User: The target is the NIF system FeS cluster assembly NifU N-terminal domain-containing protein from Thermodesulfobacteriota.

Target sequence: MRRRGSADGSVLTVGRRKKVSVNARPSPGQVGERFLWLARHPQNVGSLDNPSAKGVAVGQCGDSIEVSLQVDSGTIADIKVLPRGCVYTLVCASAMSQLVAGQGLDQALELDPQDVVTALGGLPEDHLHCARLAVNTLGEAIADYYRRVSHRGLVDPD

Starting minibinder: SIKEYLKELYEKYPDFFKELGESPEGIGLYHLMKFFLELPPDVFEEEMKEFAKDIEEKLKEYKKRR

The predicted pose of the binder on its target:
Amino acid sequence: MRRRGSADGSVLTVGRRKKVSVNARPSPGQVGERFLWLARHPQNVGSLDNPSAKGVAVGQCGDSIEVSLQVDSGTIADIKVLPRGCVYTLVCASAMSQLVAGQGLDQALELDPQDVVTALGGLPEDHLHCARLAVNTLGEAIADYYRRVSHRGLVDPD
Amino acid sequence: SIKEYLKELYEKYPDFFKELGESPEGIGLYHLMKFFLELPPDVFEEEMKEFAKDIEEKLKEYKKRR
């Protein structure tokens, strides 16, 4: 029973049930416990000194996210996020980073904004764009990785 | 109210909150402060009380460094 152990709204699913069912969306202006916990304990905030790739996207309200990736053998070995804006942008960036850490790039590209919303237990409708910004910025960072690998040309001089 | 207390802290220590928002360790607390200050009265009171404890601890450390 996840509620008895360390239940905190984690998104994992197993016989040791880490994943919780998605609850009804919170009322406008309200957020759940997972959101508030992550706001107090944002994960993966910062930047990498010598990243494999970096991406930046700016949302319609002027908020932005920078994503730094360390890629090892096609997987995300490390990820850091630098959000600028509101608490929703911070929490969405942090949640996104947790969802894709350790994943392969192909798997990470499948991340959908709804996955971020679900991991947080919902978001107000007027802030769903923050989840989209987080996923879009991840996509920019992965695209940057492929551009850097392509420019190296070292794997295909022959 | 706890929200009024948070507002007083925010207004009294502008340099502390500026520094808080410029670090990876404090950025979450900074944004959460702004989030709480925009909410209606009496929303998330228990969460604000726990948050206030975090802010007070950081503020003590900030004051000792000066």
């Amino acid at each position: 029973m996840r509620r008895r152990g360390s239940a905190d709204g984690s998104v994992l699913t197993v016989g040791r049930r880490k994943k919780v069912s998605v609850n009804a969306r919170p009322s406008p202006g309200q957020v759940g416990e997972r959101f508030l916990w992550l706001a107090r304990h944002p994960q993966n905030v910062g930047s990498l000194d010598n990243p494999s790739a970096k991406g930046v996207a700016v949302g319609q309200c002027g908020d932005s996210i920078e994503v730094s990736l360390q890629v090892d053998s096609g997987t995300i070995a490390d990820i850091k996020v630098l959000p600028r804006g509101c608490v929703y942008t911070l929490v969405c960036a942090s949640a996104m980073s947790q969802l894709v850490a350790g994943q392969g790039l192909d798997q990470a590209l499948e991340l959908d904004p709804q996955d971020v919303v679900t991991a947080l237990g919902g978001l107000p409708e007027d802030h769903l764009h923050c989840a989209r910004l987080a996923v879009n910025t991840l996509g920019e960072a992965i695209a940057d990785y492929y551009r850097r690998v392509s420019h190296r040309g070292l794997v295909d001089p022959d | 109210s706890i929200k009024e207390y948070l507002k007083e802290l925010y207004e009294k220590y502008p340099d502390f909150f500026k520094e808080l928002g410029e670090s990876p360790e404090g950025i979450g607390l900074y944004h959460l402060m702004k989030f709480f200050l925009e909410l209606p009265p009496d929303v998330f009171e228990e969460e604000m009380k726990e948050f206030a404890k975090d802010i007070e601890e950081k503020l003590k450390e900030y004051k000792k460094r000066r």

Reply: Every structure and binding outcome here comes from computation rather than measurement.

User: What does the binder mutation F35Y, in helix 3, do in the first trial?

Reply: It is predicted to improve binding, so it becomes the parent, the best design so far. Phenylalanine packs against target V31, V87 and Y88, while tyrosine keeps V31 and V87. The contacts don't explain the gain.

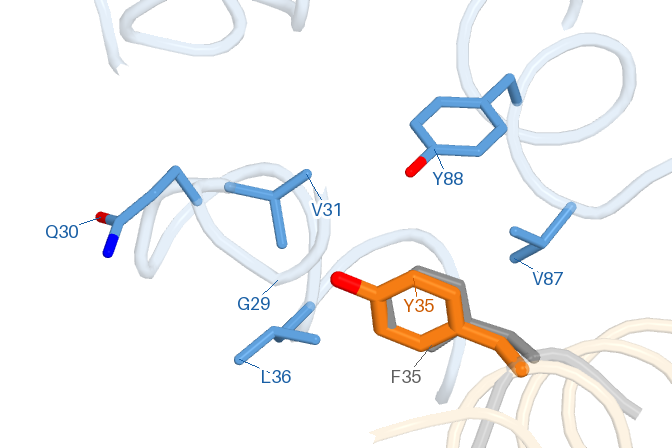
F35Y, with the old side chain gray, the new one orange, and target residues including V31, V87 and Y88 blue. The close-ups each come from a single predicted structure, whose polar contacts are dashed; the description keeps to bonds found in a majority of the models.

User: What about F36L next door?

Reply: This is predicted to impair binding sharply, and the parent stays. Binder F36 rests against target L36, but the smaller leucine makes no lasting contact, perhaps for lack of reach. A backbone hydrogen bond between binder E50 and target R40 also disappears.

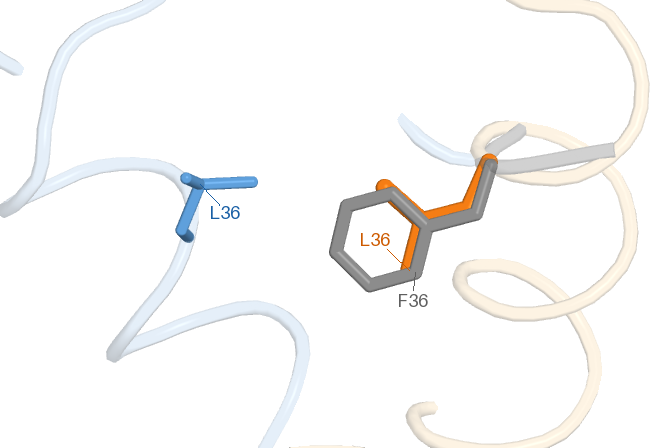
F36L beside target L36.

User: And F36H?

Reply: Histidine, too, is predicted to impair binding greatly. The contact with target L36 gives way to an uncertain binding arrangement. Both failed replacements suggest that a large, nonpolar side chain suits this position.

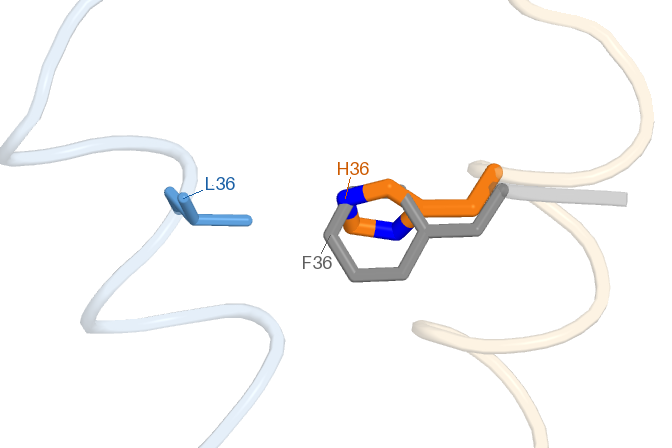
F36H beside target L36.

User: How do I27T and L32T fare together?

Reply: They are predicted to impair binding severely, leaving no reliable placement on the target. In the parent, binder I27 grazes target P42, V45, P83 and L90, and binder L32 packs against target A39 and R40. Threonine offers less nonpolar surface and suits helices less well, but either mutation could be responsible.

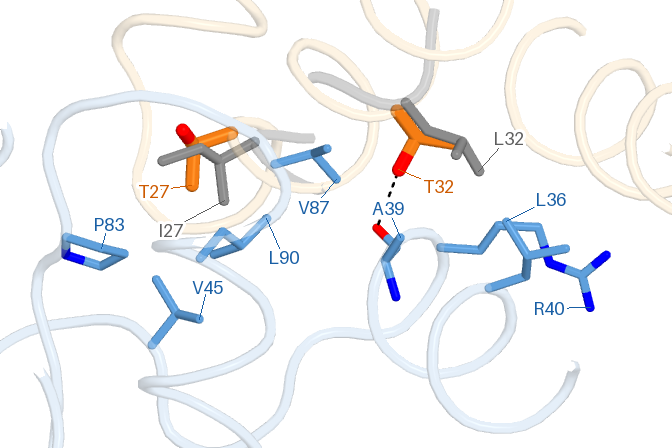
I27T and L32T with target A39, R40, V45 and L90.

User: Next, I27L with F44S?

Reply: The pair is predicted to impair binding heavily, and the binder's placement is again uncertain. Leucine is a conservative change at lightly engaged position 27, whereas serine removes the ring that binder loop residue F44 lays against target V31 and L36. That loss may matter, though it isn't tested alone.

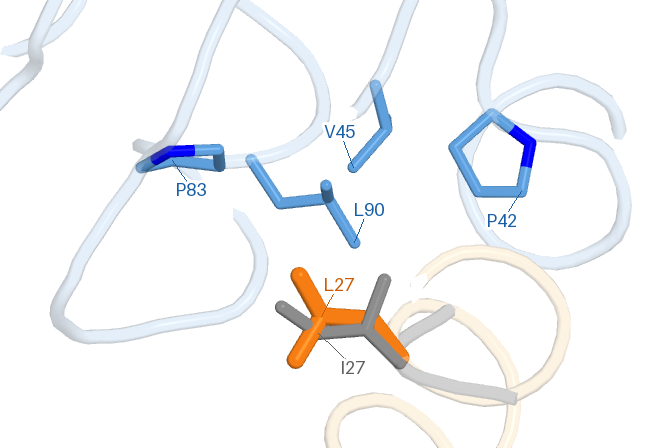
I27L near target P42, V45, P83 and L90.

User: What happens with P24L, Y35M and D54Y?

Reply: Together they are predicted to impair binding strongly, with no dependable model of the complex. They replace a loop proline brushing target V45, the ring against target V31 and V87, and the helix 4 charge that pairs with target R40. Their effects can't be separated.

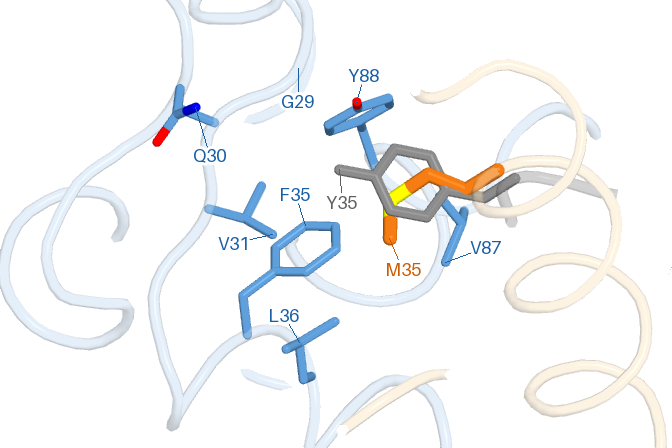
Y35M near target V31, V87 and Y88.

User: And L32Q, Y35H and D54N?

Reply: This trial is also predicted to impair binding greatly. No trustworthy arrangement emerges. Binder positions 32 and 35 become more polar where they had packed against the target, and asparagine lacks the charge for the salt bridge to target R40; any of these could contribute.

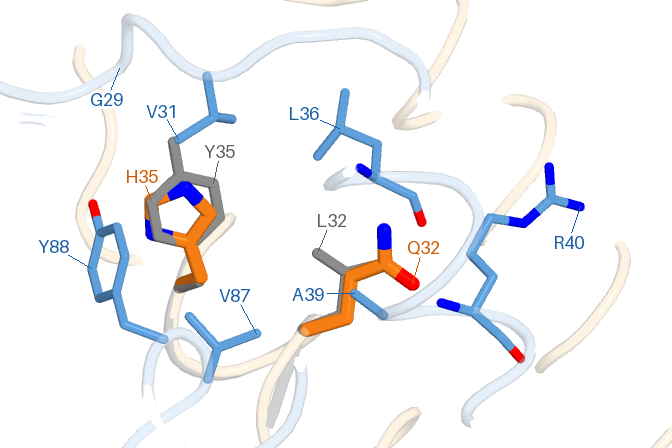
Y35H and L32Q, overlaid on the parent's pose, near target V31, A39, R40 and V87.

User: How about L32Y with F36I?

Reply: These are predicted to impair binding markedly, and the binder finds no convincing position. Tyrosine may crowd the spot by target A39 and R40 where leucine fits, while isoleucine removes the ring against target L36. Neither can be singled out.

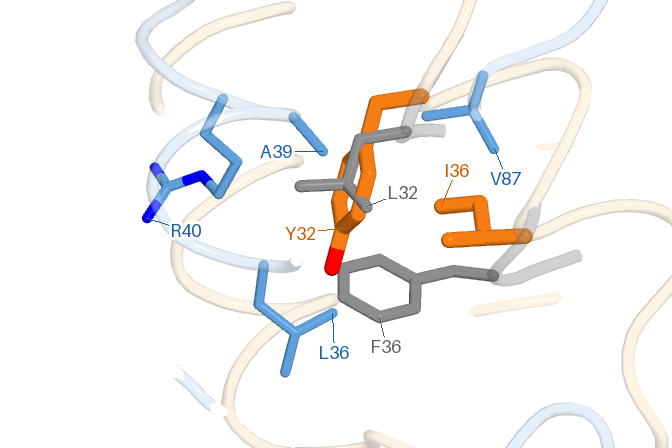
L32Y and F36I with target L36, A39, R40 and V87.

User: What do I27K and G28D do?

Reply: They are predicted to impair binding drastically, leaving the complex poorly defined. Binder I27 and G28 both skim target P42 and L90, and G28 also skims target A39. Charges may be unwelcome on that nonpolar surface, or glycine's position may lack room for a side chain.

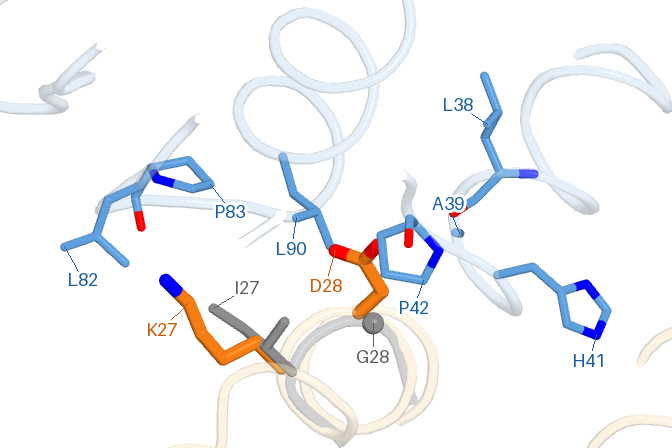
I27K and G28D, overlaid on the parent's pose, near target A39, P42 and L90.

User: What comes of H31L and F44Q?

Reply: They are predicted to improve binding greatly, and both join the parent. Binder L31 meets target C86, V87 and L90 as histidine did, but its nonpolar side chain plausibly suits them better. Binder Q44 trades the ring's packing on target V31 and L36 for contact with target Q30 and a hydrogen bond to the V31 backbone.

Elsewhere, binder I27 settles against target L90, binder L29 meets target R40, and binder Y35 hydrogen-bonds to the target G29 backbone, although binder E50 loses its backbone hydrogen bond with R40. The credit belongs to the pair.

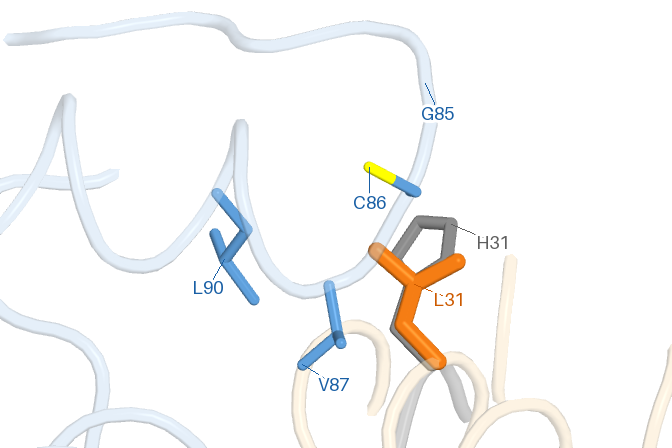
H31L with target G85, C86, V87 and L90.

User: From that parent, what about E47L in helix 4?

Reply: It is predicted to impair binding badly. Leucine touches target L36 just as glutamate does, but the binder shifts on the target. The contacts don't account for the loss, and a nonpolar neighbor evidently doesn't guarantee that leucine helps.

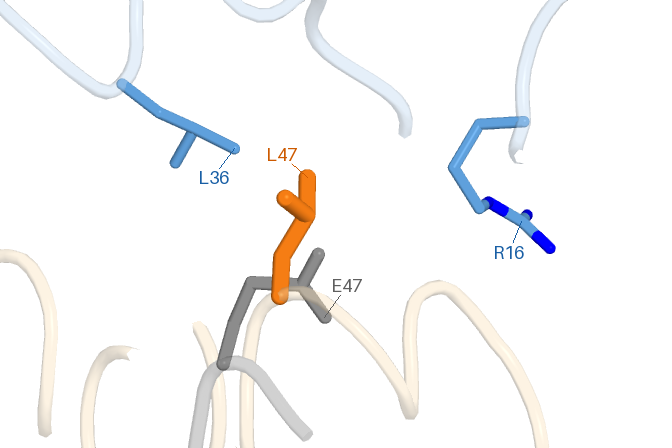
E47L with target R16 and L36.

User: And L32Q by itself?

Reply: That single mutation is predicted to impair binding severely. Binder L32 packs against target A39, R40 and V87, whereas glutamine leaves no credible arrangement. This isolates position 32 and suggests that a polar amide cannot replace its nonpolar packing.

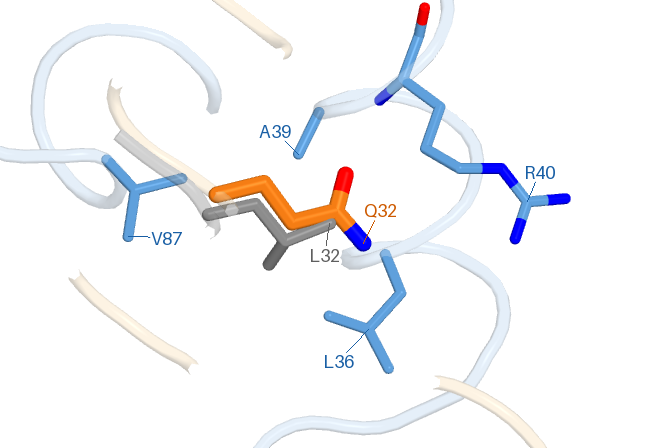
L32Q among target L36, A39, R40 and V87.

User: What about Y35F with F36M?

Reply: The combination is predicted to impair binding substantially. Binder F35 still packs against target V31, V87 and Y88, but loses tyrosine's hydrogen bonds to the target G29 and V31 backbone. Binder M36 only grazes target L36, as F36 does in this parent. Packing also lapses between binder I27 and target L90, and between binder V43 and target Q30. The missing hydroxyl is a plausible cause, though methionine may contribute.

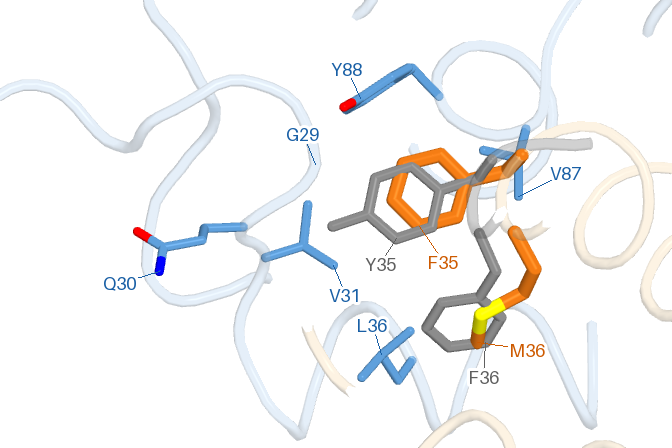
Y35F and F36M near target G29, V31, L36 and V87.

User: How do G28I, L32E and L39F turn out?

Reply: They are predicted to impair binding heavily, with no reliable fit. Isoleucine adds bulk where glycine skims target A39, P42 and L90, glutamate puts charge into leucine's packing site, and phenylalanine enlarges a loop residue that just brushes target G29. The L32Q result makes position 32 a suspect, without clearing the others.

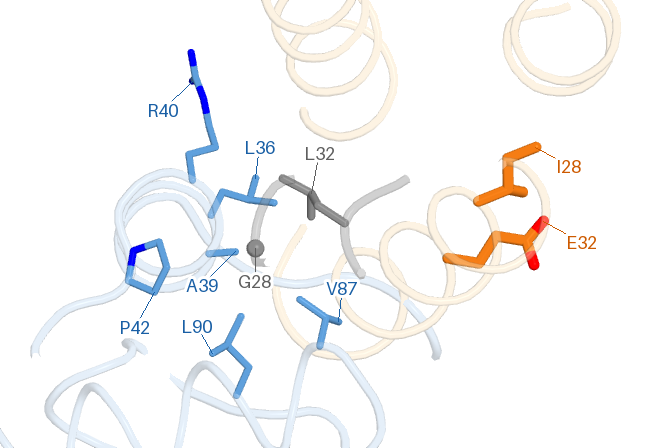
L32E and G28I, overlaid on the parent's pose, near target A39, R40, P42 and L90.

User: And L29T, Y35F and Q44F?

Reply: These are predicted to impair binding, so the parent stands. Binder T29 loses leucine's contact with target R40. Binder F35 packs against target P28, V87 and Y88, and binder F44 against target V31 and L36, but both forfeit their hydrogen bonds to the target backbone, which may explain part of the decline. Binder P24 gains contact with target G46, while binder I27 and V43 lose their packing.

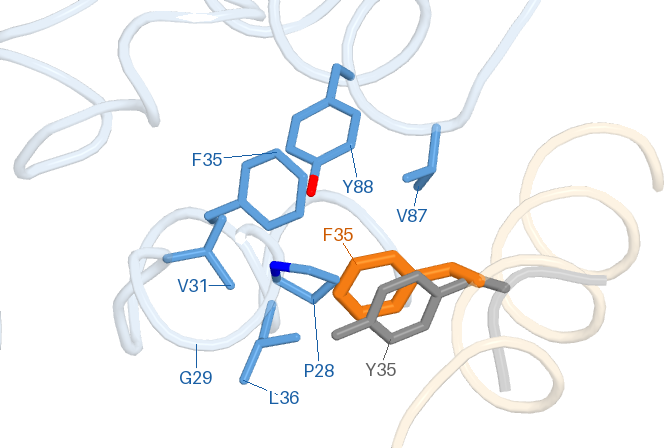
Y35F with target P28, G29, V31, V87 and Y88.

User: What do V43A, E47D and D54E do?

Reply: The trio is predicted to improve binding and is carried forward. Binder A43 touches target Q30 more lightly than valine, binder D47 keeps the contact with target L36, and binder E54 keeps the salt bridge to target R40. The binder shifts, perhaps accommodating the altered side-chain lengths, but no individual contact explains the gain.

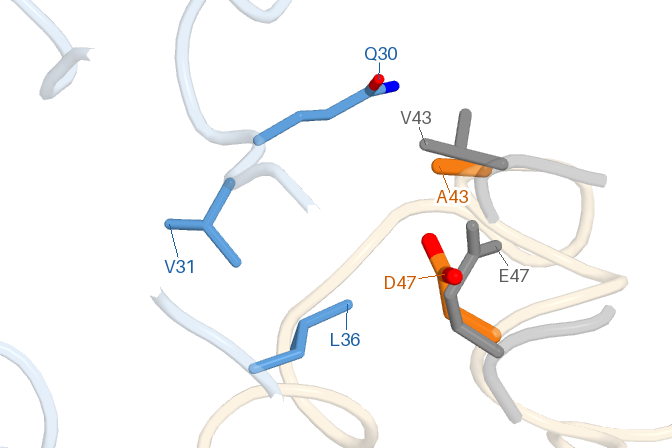
E47D and V43A with target Q30, V31 and L36.

User: What about P24A, Y35H and E54Q?

Reply: They are predicted to impair binding and are not kept. Binder A24 retains proline's contact with target V45, and binder L39 gains one with target G29. Binder H35 keeps the packing on target V31, V87 and Y88 but loses the backbone hydrogen bonds, while binder Q54 reduces the salt bridge with target R40 to a hydrogen bond. Either polar loss could matter.

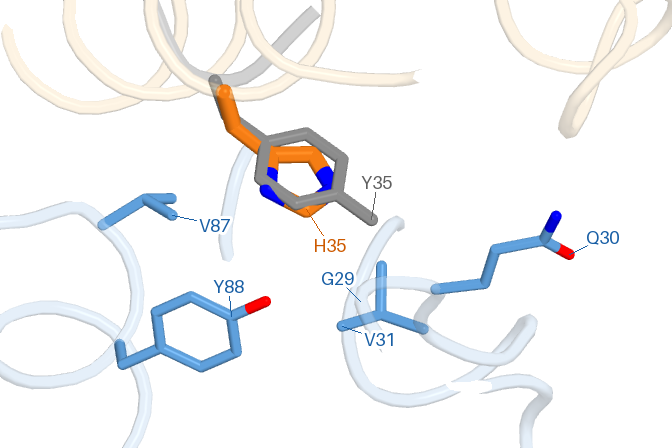
Y35H near target G29, V31, V87 and Y88.

User: Which design is best overall?

Reply: The one carrying H31L, F35Y, V43A, F44Q, E47D and D54E. It is predicted to improve binding greatly over the start, and its interface is modelled with confidence.

Final sequence: SIKEYLKELYEKYPDFFKELGESPEGIGLYLLMKYFLELPPDAQEEDMKEFAKEIEEKLKEYKKRR

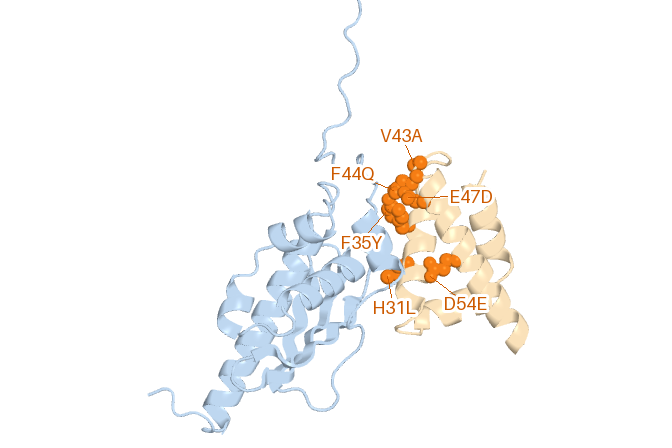
The final complex, with the target pale blue, the binder pale orange and the side chains changed from the start as orange spheres.

User: What does this target want from a binder?

Reply: The predictions favor nonpolar packing from helix 3: binder L31 against target C86, V87 and L90, binder L32 against target L36, A39 and R40, and binder I27 and L29 against target L90 and R40 respectively. Binder P24 adds contact with target V45.

Along the target's G29 to V31 loop, they favor side chains that both pack and hydrogen-bond to backbone, namely binder Y35 and Q44. On helix 4, they favor acidic residues: binder E50 and E54 pair with target R40, and D47 lies against target L36.

Single mutations argue against glutamine at binder position 32, leucine at 47, and leucine or histidine in place of F36. Combined mutations suggest, less firmly, avoiding bulk or charge at 28, loss of the Y35 hydroxyl, and loss of the negative charge at 54.